Researcher: The target is the thiamine biosynthesis protein ThiS from Roseateles puraquae: MSRVCCASTGCSGTAGCWRLLWRRKRCAMPEFFLNQQPQPWREGLSVSALVAEQGHDPAAVATALNGRFLPRSERETTRLQPGDVLTLIQPIAGG

The starting binder is a nanobody: EVQLVESGGGVVQPGGSLRLSCVASRIFSIPLERAWYRQTPGNQRDWLATIQLNGETTYADSVKGRFTVSRDNAKNTVYLQMNSLRPEDTALYYCRDNAFDYWGQGTLVTVSS

Predicted complex (target, then binder):
Amino acid sequence: MSRVCCASTGCSGTAGCWRLLWRRKRCAMPEFFLNQQPQPWREGLSVSALVAEQGHDPAAVATALNGRFLPRSERETTRLQPGDVLTLIQPIAGG
Amino acid sequence: EVQLVESGGGVVQPGGSLRLSCVASRIFSIPLERAWYRQTPGNQRDWLATIQLNGETTYADSVKGRFTVSRDNAKNTVYLQMNSLRPEDTALYYCRDNAFDYWGQGTLVTVSS
């Protein structure tokens, strides 16, 4: 089911309108977490797409979903859900 | 380069115990998944145990109940506690970082009287 968002509606120009105003202050967008930072969630978001949106080379990073390692081969078929915890790491460069 | 370093191997009598350690040769990110393997001459490496970032563990049937894998995130170290050791546990023991496919050079465990 779609998320419930606060709606704000205006009235067409007359003083008789009731306050149907809902400010979006309480309408939290569904979220997941990337390295402990909240991220906006959308339906159908794969881990592969997220890695690409962050600008990472998929071969140069490793991921864990909800504390379990997620192999690169499974990223495309793994869809994020609201509340998921994704950990994304790179190896430390240099010698 | 980055390399895993196993330690804690040695000679022990049957029924004895050893604890192996696995640490990276250089500082890198927290381990997402590490595994222990062992190898006898002329054979492929056998998987023994795996530990996840969240601490979940899995074990090969041959070692379940005798071996315990654990992690210390403050030291970025993974351990293999081996109890009730048998002569057939004699092998070279390897640690692998499954996230980046790093291997160590192994630590030798010999179980004999």

Where does it sit?

Modeller: On a target surface formed by strand residues Ala62 to Ala64, Thr87 and Ile89, loop residues Val61, Asn66 to Phe69 and Gln90 to Ile92, and helical Ala60 and Arg72. Numbering is sequential along each chain and follows no antibody scheme. All structures and effects here are computed, and none has experimental confirmation.

Researcher: Call the best design so far the baseline. What does p.Phe100Lys do in the binder's CDR3?

Modeller: It is predicted to impair binding severely. Phe100 rests against the target's Val61, Ala62, Ile89, Gln90 and Pro91, whereas the lysine design has no reliable placement. This largely nonpolar patch probably suits a ring much better than a flexible, charged side chain.

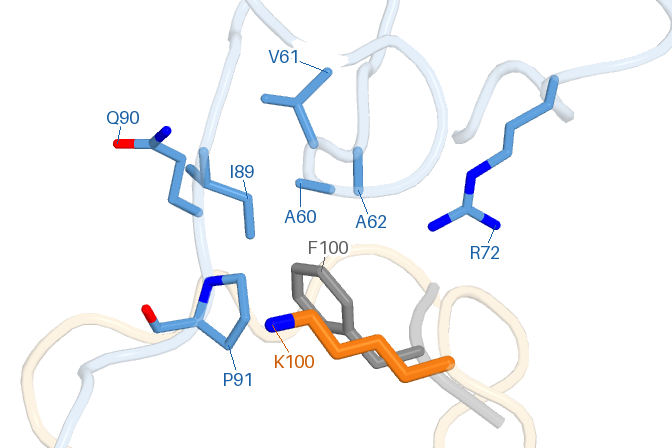
The p.Phe100Lys design laid onto the baseline pose near Val61, Ile89 and Pro91, with the old side chain gray, the new one orange and target residues blue. These views use one predicted model apiece and draw its polar contacts as dashes; some don't hold up in repeat predictions, and the text doesn't count them.

Researcher: And p.Tyr102Phe, further along CDR3?

Modeller: The two designs are about level by the score. Tyr102 only grazes the target's Pro91, and phenylalanine makes no consistent contact. The hydroxyl appears to contribute little, and the baseline keeps tyrosine.

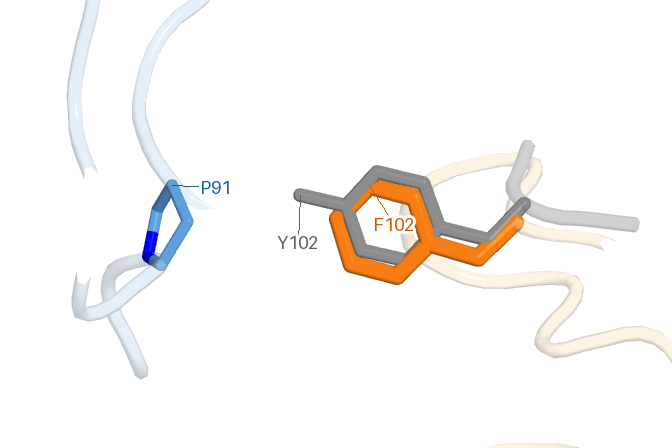
The p.Tyr102Phe change beside the target's Pro91.

Researcher: What about p.Leu53Tyr in CDR2?

Modeller: That design is far less likely to bind, by the model. Like leucine, tyrosine lies against the target's Gly67 and Thr87 and forms a backbone hydrogen bond with Gly67. Elsewhere, the binder's Phe100 loses touch with Gln90. The larger ring may disturb the fit, but these contacts hardly explain so large a drop.

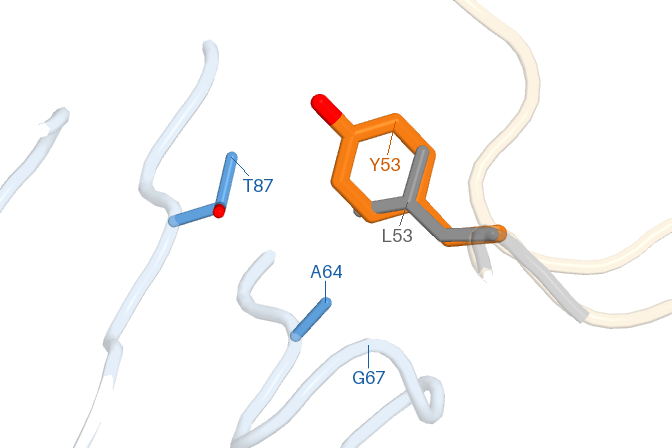
The p.Leu53Tyr change with the target's Ala64, Gly67 and Thr87.

Researcher: How does p.Leu32Ser fare in CDR1?

Modeller: It is expected to hurt badly. Leu32 nestles among the target's Ala62, Thr63, Ala64, Phe69 and Ile89, and with serine the model cannot settle on a pose. A small polar residue presumably leaves this hydrophobic surface uncovered.

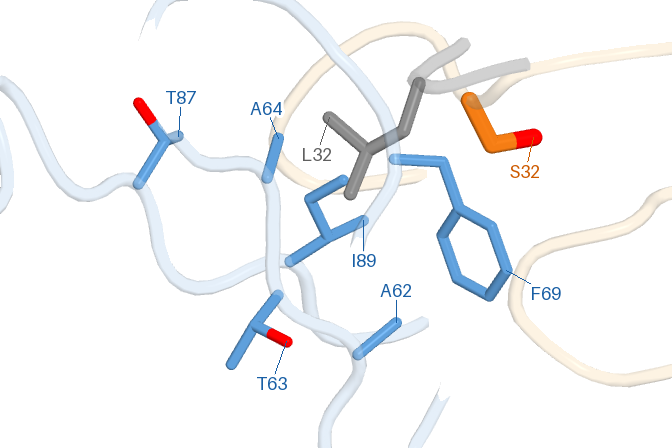
The p.Leu32Ser change among the target's Ala62, Ala64, Phe69 and Ile89.

Researcher: And p.Leu32Asp at the same position?

Modeller: This is predicted to weaken binding sharply, and again no dependable pose emerges. Aspartate branches like leucine, but would bring a charge against the target's Ala64, Phe69 and Ile89. Both substitutions suggest a need for nonpolar bulk.

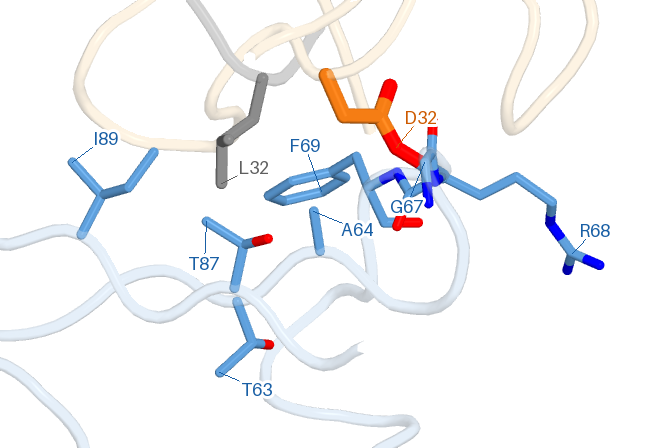
The p.Leu32Asp change near the target's Ala64, Phe69 and Ile89.

Researcher: What happens with p.Ile27Ser, also in CDR1?

Modeller: It is predicted to improve binding and becomes the baseline. Ile27 just brushes the target's Ile92, while serine lightly touches Pro91, Ile92 and Ala93. Such faint contacts leave the gain unexplained, though a smaller, polar residue may let the loop settle more comfortably.

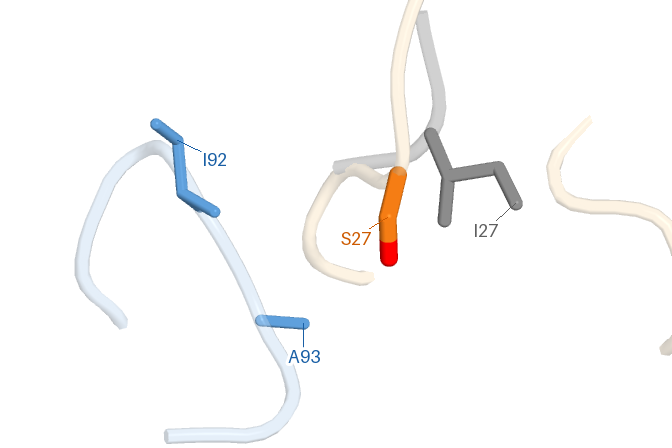
The p.Ile27Ser change beside the target's Ile92 and Ala93.

Researcher: With Ser27 in place, what does p.Leu53Ile do?

Modeller: The design is far inferior by the score. Leucine's fit against the target's Gly67 and Thr87, with its backbone hydrogen bond, gives way to an uncertain pose. Isoleucine is the same size and similarly hydrophobic, so shape is the likely issue: it branches right next to the backbone.

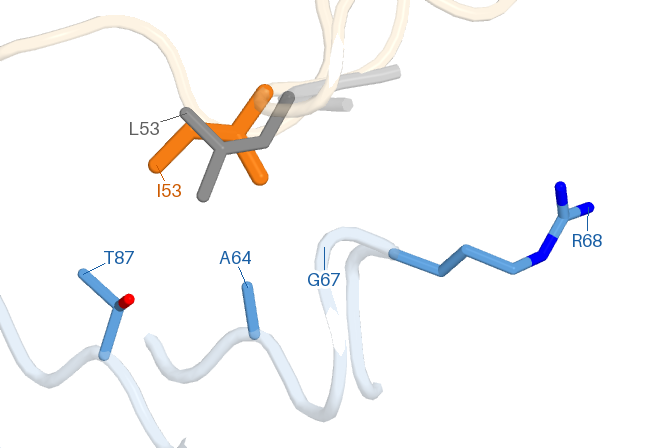
The p.Leu53Ile change near the target's Ala64, Gly67 and Thr87.

Researcher: What about its CDR2 neighbour, with p.Asn54Asp?

Modeller: That is expected to hurt. Aspartate keeps asparagine's contact and backbone hydrogen bond with the target's Gly67, and adds packing and a salt bridge with Arg68, so the contacts alone don't explain the loss. The binder's Glu56 already pairs with Arg68, and a second acid may bring repulsion or cost too much to strip of water.

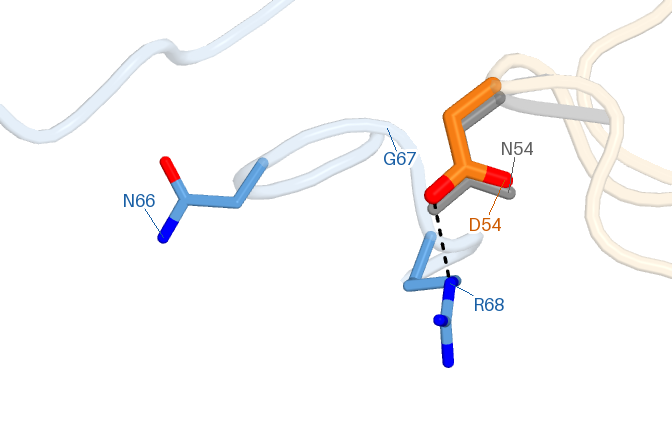
The p.Asn54Asp change with the target's Asn66, Gly67 and Arg68.

Researcher: How does p.Ser29Ala in CDR1 compare?

Modeller: Predicted binding is essentially unchanged. Ser29 leans on the target's Ile89 and hydrogen-bonds to the backbone of Gln90, while alanine keeps only the Ile89 contact. That bond seems dispensable, perhaps because water is an equally good partner. Serine stays in the baseline.

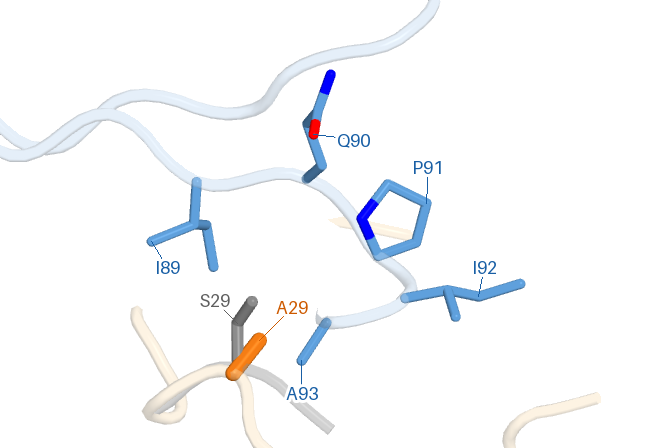
The p.Ser29Ala change beside the target's Ile89, Gln90 and Pro91.

Researcher: And p.Phe100Asn in CDR3?

Modeller: By the model, this design is much less likely to bind. The ring's contacts with the target's Val61, Ala62 and Ile89 to Pro91 give way to an unresolved pose. Asparagine is neutral, so lysine's charge is probably only part of the story, with the missing hydrophobic ring common to both.

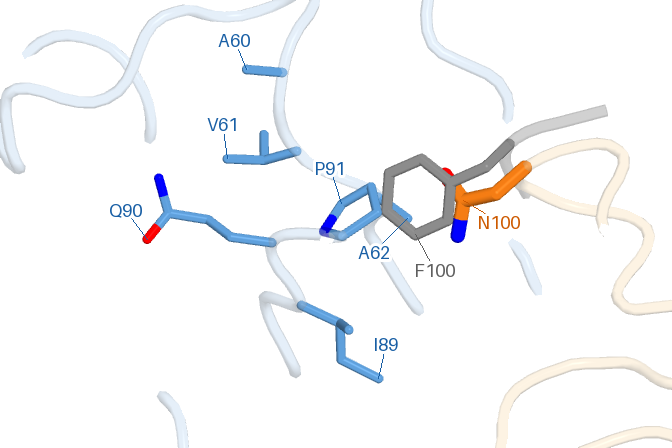
The p.Phe100Asn change near the target's Val61, Ala62, Ile89 and Pro91.

Researcher: What does p.Leu53Tyr do on the Ser27 baseline?

Modeller: It is predicted to impair binding greatly here too. Leucine sits against the target's Gly67 and Thr87, and this time the tyrosine design has no trustworthy pose. That fits the idea that the ring is the wrong shape for this spot.

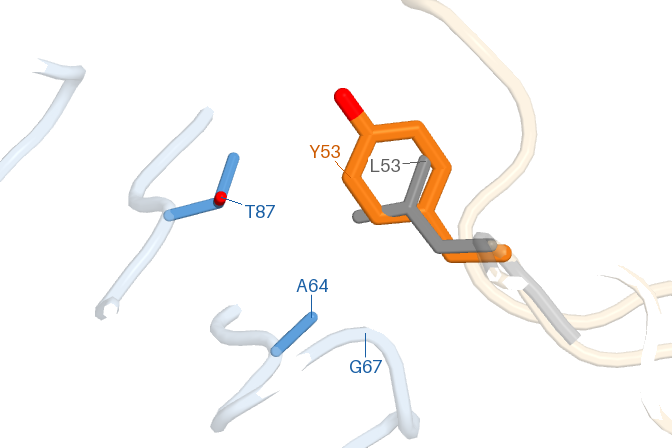
The p.Leu53Tyr change near the target's Ala64, Gly67 and Thr87.

Researcher: What about p.Ser29Leu in CDR1?

Modeller: It is predicted to strengthen binding, so Leu29 joins Ser27 in the baseline. Serine's hydrogen bond to the target's Gln90 goes, and leucine only skims Ile89, Gln90 and Pro91. However, the binder's Ile30 now meets Ile89, and its Ala99 gains a hydrogen bond from its backbone to Arg72. Since alanine at 29 makes no difference, the larger side chain may act indirectly, by adjusting how the loops sit.

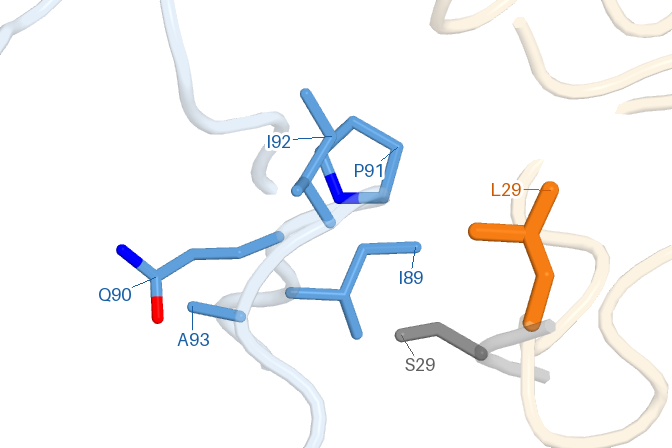
The p.Ser29Leu change along the target's Ile89 to Ala93.

Researcher: And p.Phe100Asn on this baseline?

Modeller: Once more it is expected to hurt severely. Phe100 here covers the target's Val61, Ala62, Ile89 and Pro91, and with asparagine the placement is uncertain. The contacts gained alongside Leu29 apparently cannot make up for the ring.

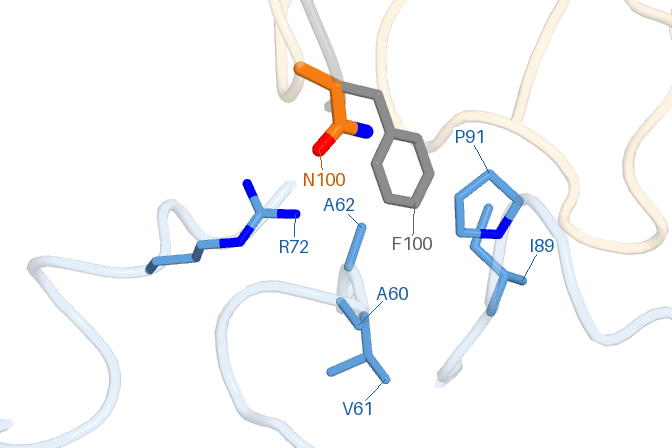
The p.Phe100Asn design laid onto the baseline pose near the target's Val61, Ala62, Ile89 and Pro91.

Researcher: How does p.Gln52Trp fare in CDR2?

Modeller: By the score, it is greatly inferior. Gln52 hydrogen-bonds to the backbone of the target's Phe69, and the tryptophan design finds no convincing pose. A rigid double ring probably cannot reproduce the reach and geometry of glutamine's slender amide.

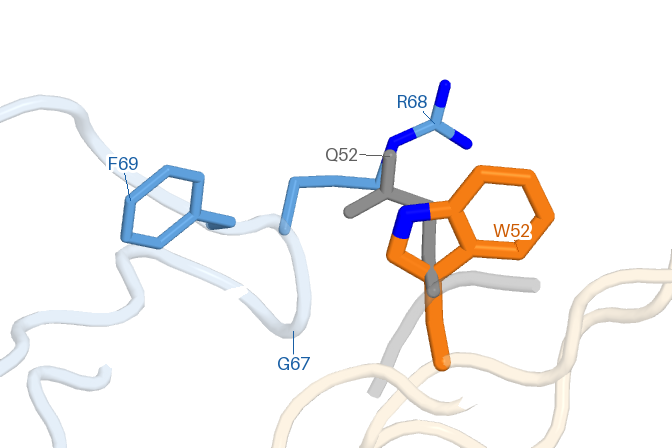
The p.Gln52Trp change near the target's Gly67, Arg68 and Phe69.

Researcher: What does p.Leu53Asn do next door?

Modeller: It is predicted to weaken binding substantially. Asparagine keeps the contact and backbone hydrogen bond with the target's Gly67, but touches Ala64 in place of Thr87. The backbone bond thus seems insufficient. Taken with tyrosine and isoleucine, this suggests that both leucine's shape and its nonpolar character matter.

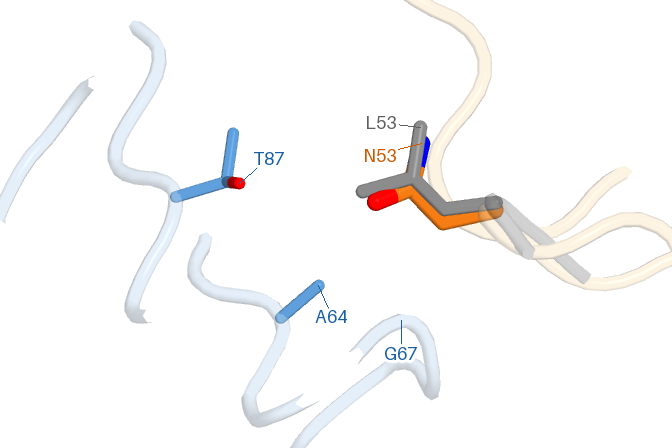
The p.Leu53Asn change with the target's Ala64, Gly67 and Thr87.

Researcher: And p.Leu29Ile in CDR1?

Modeller: The design is about as likely to bind as the baseline, by the model. Leucine's light touches on the target's Ile89 to Pro91 become firmer contact with Pro91, which the binder's Phe28 now also meets. These bring no clear gain, and either branching pattern seems acceptable here. Leu29 is retained.

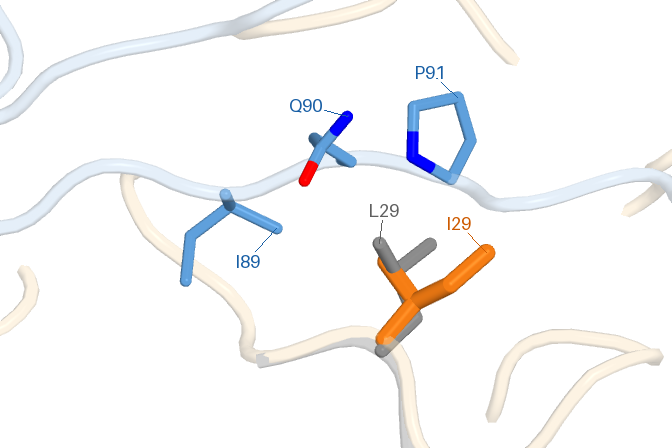
The p.Leu29Ile change beside the target's Ile89, Gln90 and Pro91.

Researcher: What about p.Gln52Phe in CDR2?

Modeller: A large loss of binding is predicted, with no well-defined pose. Phenylalanine's side chain cannot make glutamine's hydrogen bond to the backbone of the target's Phe69. As with tryptophan, the cause could be the lost amide, the added bulk or both.

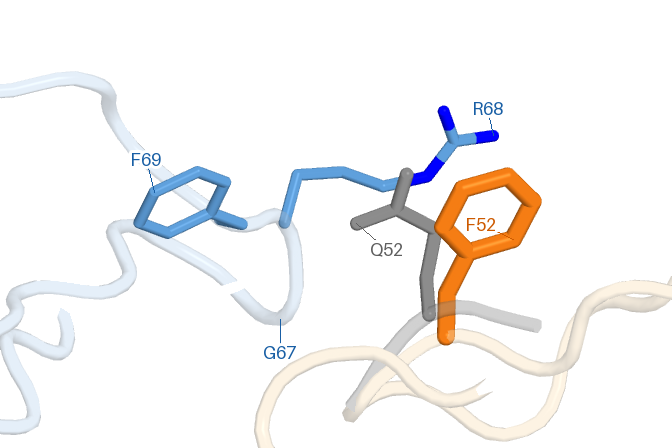
The p.Gln52Phe change near the target's Gly67, Arg68 and Phe69.

Researcher: How does p.Glu33Met do in CDR1?

Modeller: It is expected neither to help nor to hurt. Glutamate and methionine both lie against the target's Phe69, which suggests that the contact relies on the side chain's carbon stem more than its charge. The baseline keeps Glu33.

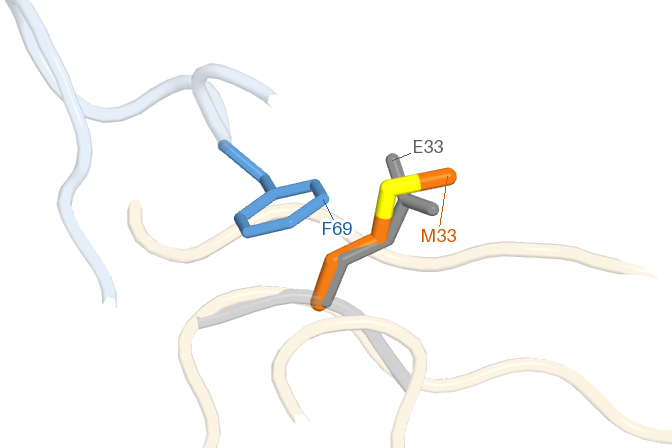
The p.Glu33Met change against the target's Phe69.

Researcher: Which design is best overall?

Modeller: The one carrying p.Ile27Ser and p.Ser29Leu. It is far superior to the start by the score, and its interface is predicted with confidence.

Its sequence is: EVQLVESGGGVVQPGGSLRLSCVASRSFLIPLERAWYRQTPGNQRDWLATIQLNGETTYADSVKGRFTVSRDNAKNTVYLQMNSLRPEDTALYYCRDNAFDYWGQGTLVTVSS

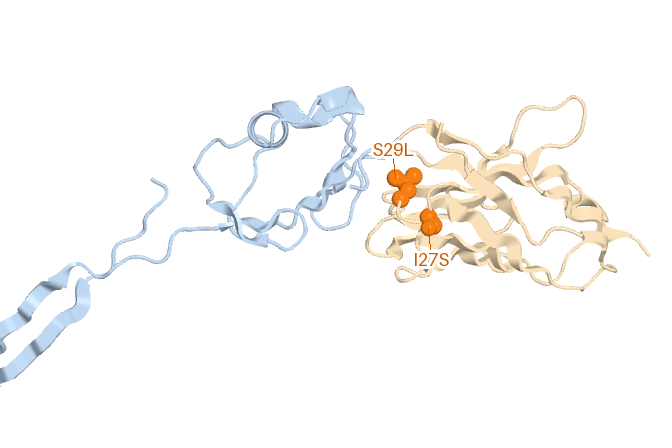
The final complex, with the target pale blue, the binder pale orange and the side chains changed from the start shown as orange spheres.

Researcher: So what does this target want from a binder?

Modeller: The predictions favor three hydrophobic anchors: Leu32 among the target's Ala62 to Ala64, Phe69 and Ile89; Phe100 over Val61, Ala62, Ile89 and Pro91; and Leu53 against Gly67 and Thr87. Around them, they favor Gln52 bonding to the backbone of Phe69, and neutral Asn54 beside Gly67, with Glu56 pairing with Arg68.

The room for improvement appears at the edge, in CDR1, where the model prefers small, polar serine at 27 and leucine or isoleucine at 29. Positions 33 and 102 tolerate methionine and phenylalanine, respectively.

The predictions argue against polar or charged residues at 32 and 100, aromatic rings at 52, and aspartate at 54 despite its extra salt bridge. At 53 they disfavor a ring, an amide and even leucine's close relative isoleucine.